The site on this bacterial HTH gntR-type domain-containing protein poses a problem of mixed chemistry. Its helices and loops set alanine, methionine and other nonpolar side chains among charged and polar ones, so a binder has to cover greasy surface without burying unpaired charges. The binder here is a nanobody (VHH).

Target sequence: MYAQIMEQVIAKVMAGTWKAGAPLPSIRELAAGSRVSVITVKRAYLELERAGVIVTRQGKGSFVAETLDATQTLAAQEFQSQLAGLLEAARKLGLDGRQIIERVEQALSSDPGMSKPMNPDRRKPE

Starting nanobody: DVQLVESGGGLVQPGGSLRLSCAASGFWYSPLAYGWFRQAPGKEREFIGAILIFLPKTYYEVSEKGRFTISRDNSKNTLYLQMNSLRPEDTAVYYCAALADSSGGRLQIYWGQGTLVTVSS

Predicted structure:
Amino acid sequence: MYAQIMEQVIAKVMAGTWKAGAPLPSIRELAAGSRVSVITVKRAYLELERAGVIVTRQGKGSFVAETLDATQTLAAQEFQSQLAGLLEAARKLGLDGRQIIERVEQALSSDPGMSKPMNPDRRKPE
Amino acid sequence: DVQLVESGGGLVQPGGSLRLSCAASGFWYSPLAYGWFRQAPGKEREFIGAILIFLPKTYYEVSEKGRFTISRDNSKNTLYLQMNSLRPEDTAVYYCAALADSSGGRLQIYWGQGTLVTVSS
């Protein structure tokens, strides 16, 4: 559901229809115009902001991003490169997707630096 | 010197397949997004789909479910569009695009020159 909203925003930004710095519709306006819930639009806008495509200005709404956070972009690029390397190594070992997830979960459990109380990725119940 | 260069277009029979490539170069940092668009004769440019770097998901215009797949080779900075079960109405110029910063901290949209796909009836 919210992926369709993201797709529409990405399409307009990438086509140049919505230029850097341009305001997006308010969450309420887009929800009403698209006949979707406010929660759905809010979720889409949050994901777009996380991706760096839009920014939110308190009391002013959401806008197409004008600048790149180079540190965030470099970190994301490196993470994706390492993830691709993980999948390649896993293929060489003959691991399937479930086995890869298990290995990642095991590694996370063994790394106290990755344990944050308020951010469970895919924790199994005890 | 930011460049996006599409390749792989050509003449194909209905029901056939093509894989388009987009070679990206000259970016200091990875783009935020790569996308594919197409423009058929007499029609407006149409969004096909995009990949966002911060979210490892691909977003598609769902008009042709299952026929088109976007993928990326991170090691070669190359974006692909795999097109299967092609129809005459898929005849268009196909464009690669990137949302990126070239050198000044400002996001811009970069376009390739396009590659023509002709599906003969």

All structures and binding outcomes below are computed predictions, and none comes from an experiment. Each step mutates the template, meaning the best design so far, and is compared with it. Numbering is sequential along each chain and follows no antibody scheme.

## Step 1: position 98

The mutation is A to W at position 98 in CDR3, where the alanine grazes target M14. Once it is made, the predicted interaction is severely undermined, and the template stays. No reliable binding mode emerges, perhaps because the indole ring has no room.

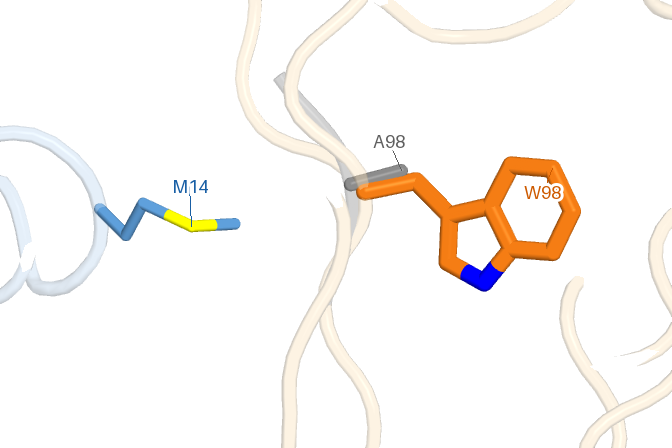
A to W at position 98, overlaid on the template's pose near target M14, with the old side chain gray, the new one orange and target residues blue. The close-ups each come from a single predicted structure, whose polar contacts are dashed; the discussion ignores those that don't recur across predictions.

## Step 2: position 30

S to Y at position 30 replaces a CDR1 serine that rests against target Q77 and hydrogen-bonds to it through the backbone. In silico, affinity is on par with the template, which is retained. Binder Y30 meets target Q77 and Q80 without the hydrogen bond, so gain and loss may cancel.

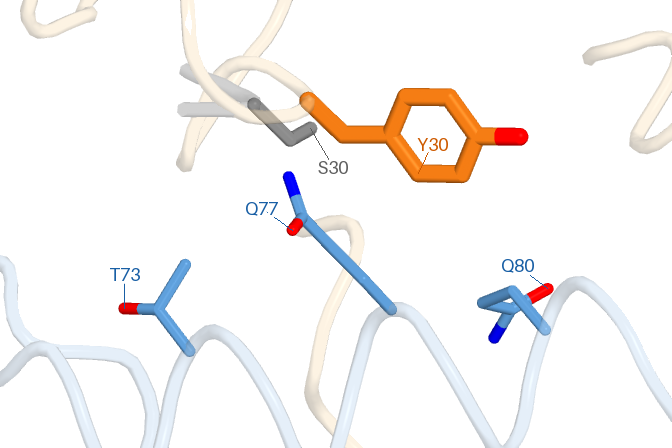
S to Y at position 30, with target T73, Q77 and Q80.

## Step 3: positions 29, 32, 35 and 54

CDR1 takes Y to R at position 29, L to Y at 32 and G to A at 35, and CDR2 takes F to L at 54. Binder Y29 and L32 both touch target L68, G35 skims target M14, and F54 lies against target A51, Q72, T73 and A76. Modelled with the target, the variant is seemingly a weaker binder and is dropped. Its placement is uncertain, and no single mutation can be blamed.

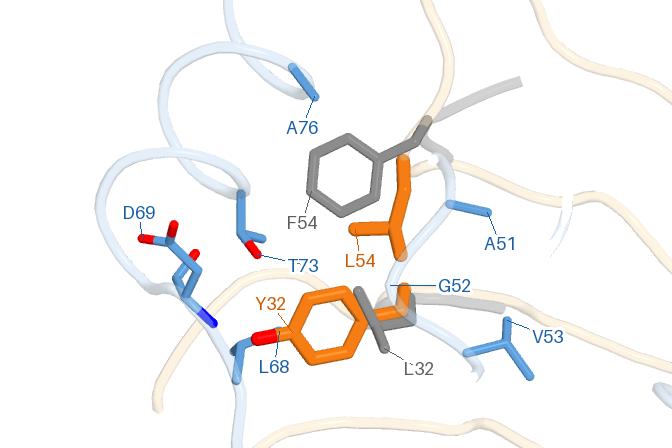
F to L at position 54 and L to Y at 32, overlaid on the template's pose near target A51, G52, L68 and T73.

## Step 4: positions 34, 35, 56 and 107

This step combines Y to M at position 34, G to F at 35, P to N at 56 and L to T at 107. Binder Y34 and G35 brush target M14, and P56 brushes target Q80. In CDR3, L107 lies along target A65 to L68, pairing backbones with E66. With these mutations, the computed interaction is greatly weakened, and none is kept. No dependable complex results; crowding by binder F35 is one possible cause.

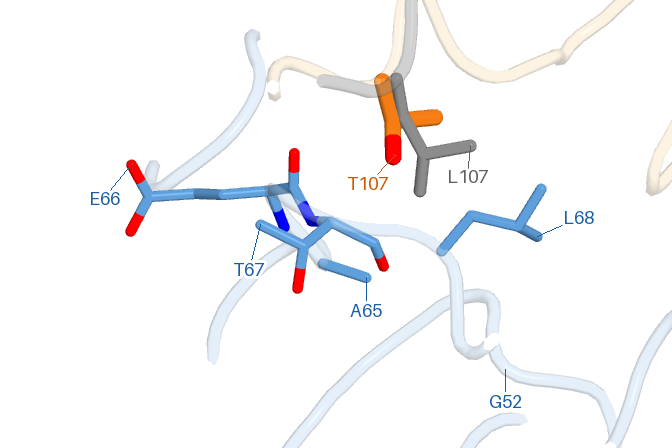
L to T at position 107, overlaid on the template's pose beside target A65 to L68.

## Step 5: position 97

A to F at position 97 enlarges a CDR3 residue in marginal contact with target M14. Predicted affinity falls far below the template's, so alanine stays. The variant has no convincing placement, which suggests that the ring disturbs local packing, possibly within the nanobody itself.

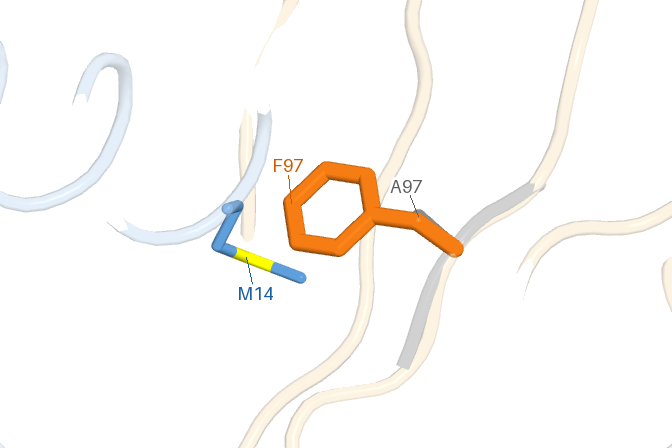
A to F at position 97, overlaid on the template's pose near target M14.

## Step 6: position 99

L to V at position 99 shortens a CDR3 side chain that just reaches target V13 and M14. The modelled variant appears to bind far more weakly and is set aside. Its position on the target is unresolved. Valine is still nonpolar, so leucine's reach or shape probably matters.

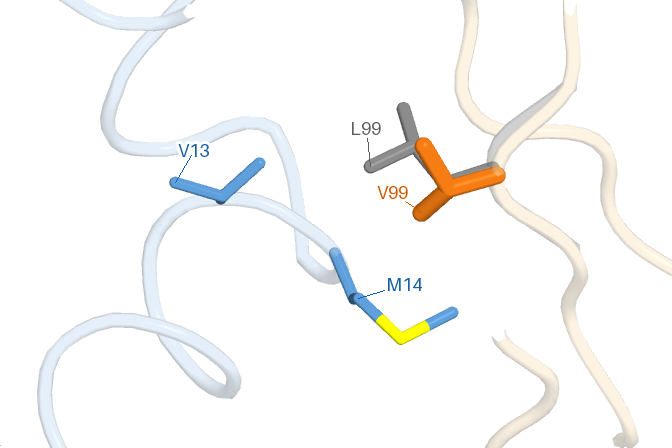
L to V at position 99, overlaid on the template's pose near target V13 and M14.

## Step 7: position 35

G to R at position 35 adds a long, charged side chain where CDR1 only skims target M14. Once arginine is in place, the predicted interaction is badly undermined, and the template keeps glycine. No trustworthy pose is found, plausibly because bulk and charge both fit poorly beside the target's methionine.

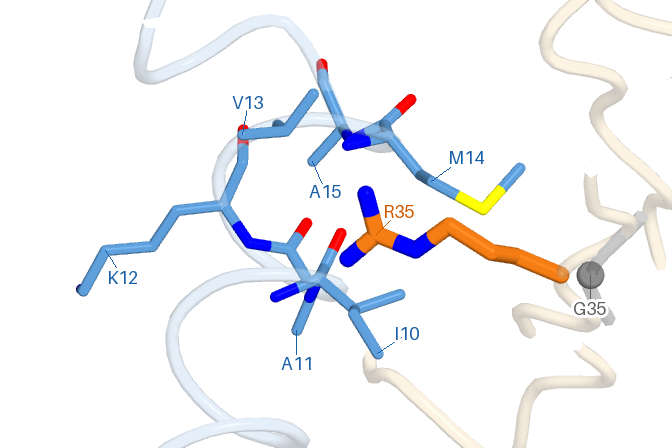
G to R at position 35, overlaid on the template's pose beside target I10 to A15.

## Step 8: position 109

I to E at position 109 replaces a CDR3 isoleucine resting on target M14. Computed affinity is about level with the template, which stands. Binder E109 instead meets target G16 and forms a salt bridge with target K19, which may offset the lost nonpolar contact.

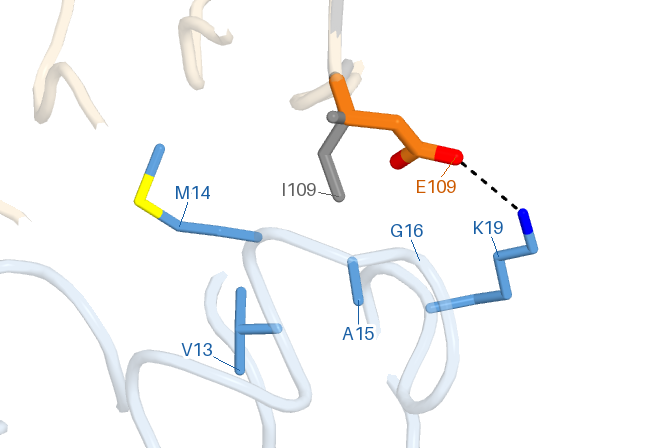
I to E at position 109, with target M14, G16 and K19.

## Step 9: positions 35, 54, 55 and 56

The mutations are G to M at position 35, F to Y at 54, L to V at 55 and P to R at 56. Binder F54 and L55 share target A51, with L55 also covering target E47 and R50; the other two lightly touch target M14 and Q80, respectively. In the model, this is seemingly a much weaker binder, and it is discarded. It has no settled pose. Position 35 again gains bulk, but the CDR2 mutations could also contribute.

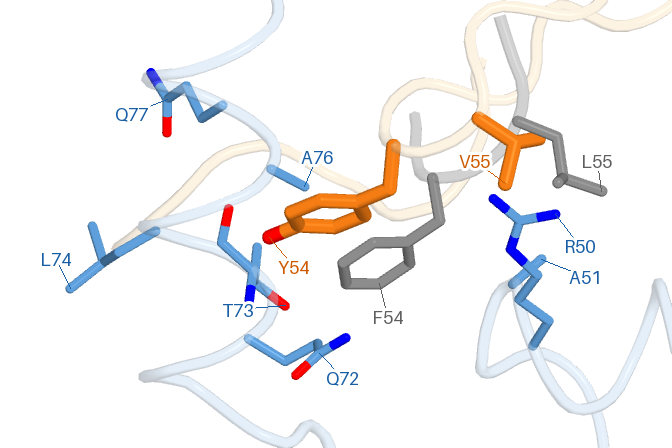
F to Y at position 54 and L to V at 55, overlaid on the template's pose near target R50, A51, T73 and A76.

## Step 10: positions 32, 99, 101 and 107

Here L to Y at position 32 joins L to Y at 99, D to W at 101 and L to H at 107. Binder L32, D101 and L107 all contact target L68, while L99 grazes target V13 and M14. Together, the mutations sharply weaken the predicted interaction, leaving the template unchanged. The new rings may overcrowd the interface, though there is no reliable structure to show it.

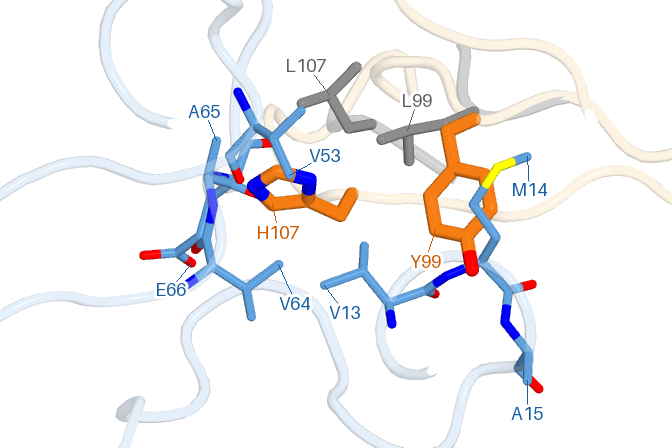
L to H at position 107 and L to Y at 99, overlaid on the template's pose near target V13, M14, A65 and E66.

## Step 11: position 101

D to Y at position 101 replaces a CDR3 aspartate lying against target L68. In silico, affinity improves greatly, and the variant becomes the template. Binder Y101 covers target T67 and L68, G105 gains a backbone hydrogen bond with target L68, and L99 settles against target V13, while some CDR1 contacts lapse. An aromatic ring probably suits the target's leucine better than a carboxylate, which is costly to strip of water.

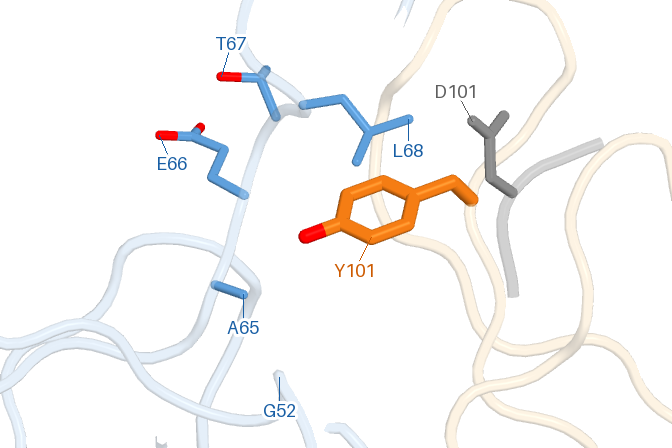
D to Y at position 101, with the old binder overlaid on the new pose near target T67 and L68.

## Step 12: position 99

L to G at position 99 removes a side chain now nestled against target V13 and V53. Modelled in complex, the variant seems a far weaker binder, so leucine stays. No clear binding mode remains. As with valine, the likely problem is nonpolar space left unfilled.

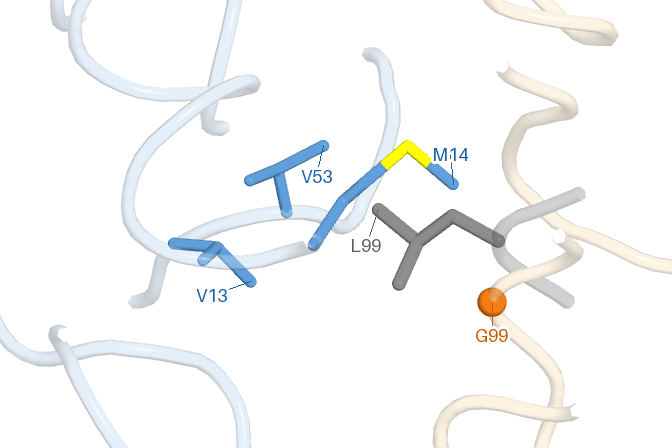
L to G at position 99, with target V13, M14 and V53.

## Step 13: position 28

W to T at position 28 replaces a CDR1 tryptophan leaning on target Q80. After this mutation, the predicted interaction is about as strong as before, and the template is unchanged. Binder T28 makes no lasting target contact, suggesting that the ring's contact is dispensable.

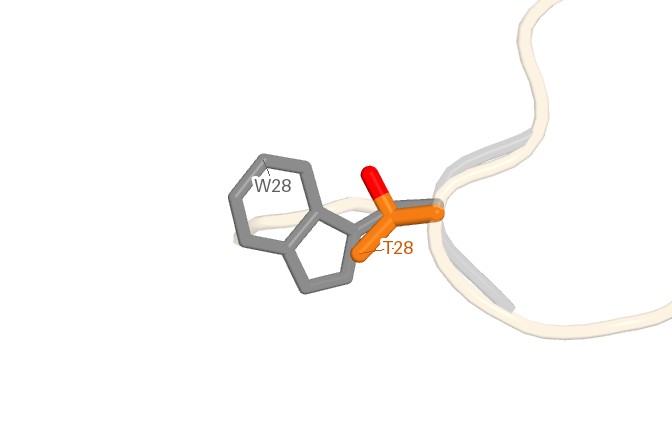
W to T at position 28, with the old binder overlaid on the new pose and no target residue near enough to draw.

## Step 14: position 107

L to A at position 107 trims the leucine that lies on target A65 and E66 and pairs backbones with E66. Computed affinity declines steeply, and the mutation is dropped. The nanobody sits differently, with a backbone hydrogen bond from its A107 to target T67. The leucine side chain may be what holds the two backbones in register.

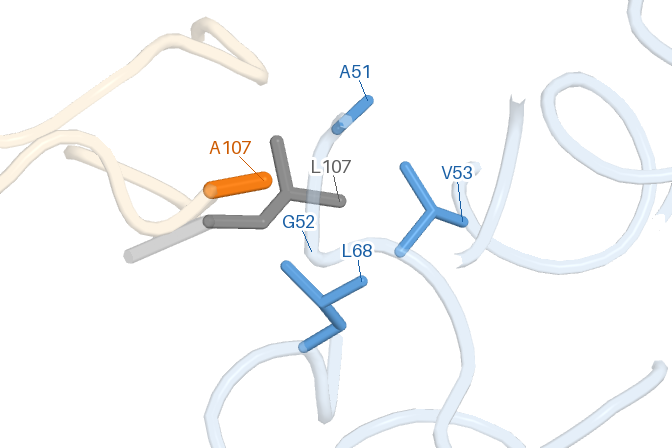
L to A at position 107, with the old binder overlaid on the new pose near target A51, G52, V53 and L68.

## Step 15: position 54

F to K at position 54 replaces a CDR2 ring that, in this template, only grazes target A51. The modelled variant is seemingly a stronger binder and becomes the template. Binder K54 rests on target A51 and L55 gains target R50, while L32 loses target G52. Lysine's flexible chain may fit this helix more easily while leaving its charge in water; it forms no salt bridge with the target.

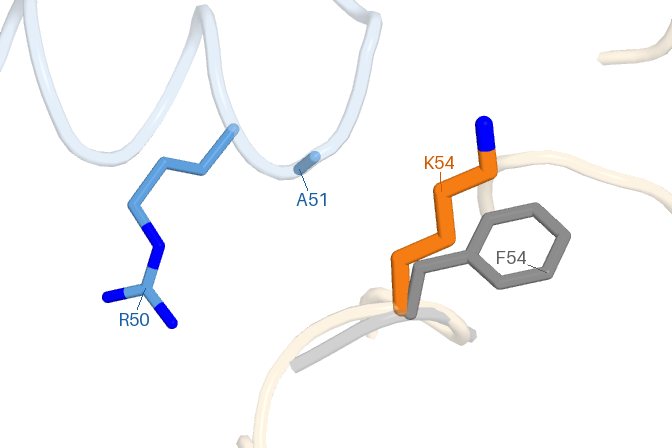
F to K at position 54, with target R50 and A51.

## Step 16: positions 28, 34, 56 and 109

This step makes W to T at position 28, Y to M at 34, P to D at 56 and I to T at 109. Binder W28 contacts target A76 and Q80, Y34 skims target M14, I109 rests on that same methionine, and P56 has no steady partner. With all four made, the predicted interaction is strengthened, and the variant becomes the template.

Binder T109 stays against target M14 and adds a hydrogen bond to its backbone. Binder M34 still only skims it, and T28 and D56 make no lasting contact. Elsewhere, binder F47 and E61 gain target E7, and Y59 gains target A3. Threonine's mix of methyl and hydroxyl groups plausibly helps, but its effect is not isolated.

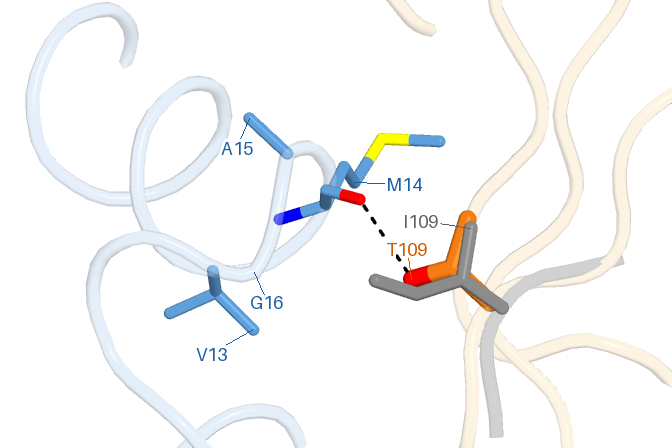
I to T at position 109, with target V13 to G16.

## Step 17: position 59

Y to F at position 59 removes the hydroxyl from a CDR2 ring spanning target A3, M6, E7 and I10. In silico, affinity is on par with the template, which keeps tyrosine. Binder F59 touches the same residues, so the ring probably does the work.

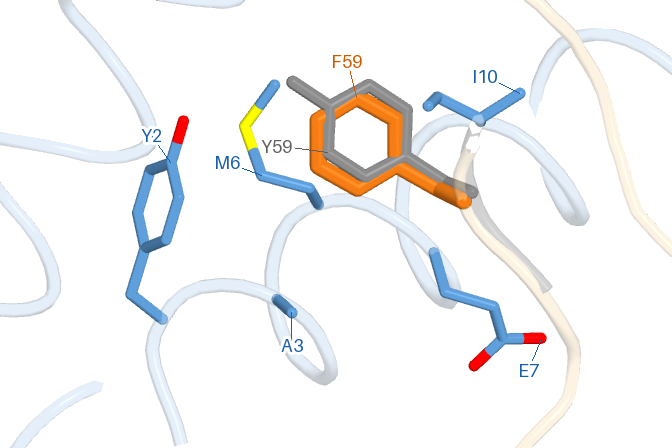
Y to F at position 59, with target A3, M6, E7 and I10.

## The resulting design

The best design overall is the template from step 16, predicted to bind far better than the start and with a confidently modelled interface. Its new residues are T28, M34, K54, D56, Y101 and T109.

Final nanobody: DVQLVESGGGLVQPGGSLRLSCAASGFTYSPLAMGWFRQAPGKEREFIGAILIKLDKTYYEVSEKGRFTISRDNSKNTLYLQMNSLRPEDTAVYYCAALAYSSGGRLQTYWGQGTLVTVSS

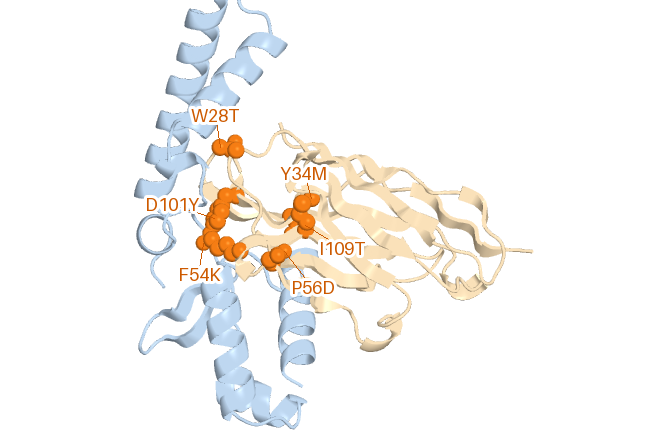
The whole final complex, with the target pale blue, the binder pale orange and side chains that differ from the start as orange spheres.

## What this target wants

The predictions favor a CDR3 that lays nonpolar side chains on the target and pairs backbones with its A65 to L68 loop. That means leucine at binder position 99 against target V13, M14 and V53, tyrosine at 101 over target T67 and L68, and leucine at 107 beside target A65 and E66. Binder F37, F47 and L52, never varied here, cover the target's I10 to A15 stretch, next to a ring at position 59 that can be tyrosine or phenylalanine. Near target A51, lysine is preferred to phenylalanine at binder position 54. Position 109 accepts polar side chains that find a partner, while positions 28 and 30 tolerate the changes tried.

The predictions argue against shortening binder L99 or L107, and against bulk at binder positions 35, 97 and 98, where the small original residues appear to leave room for target M14.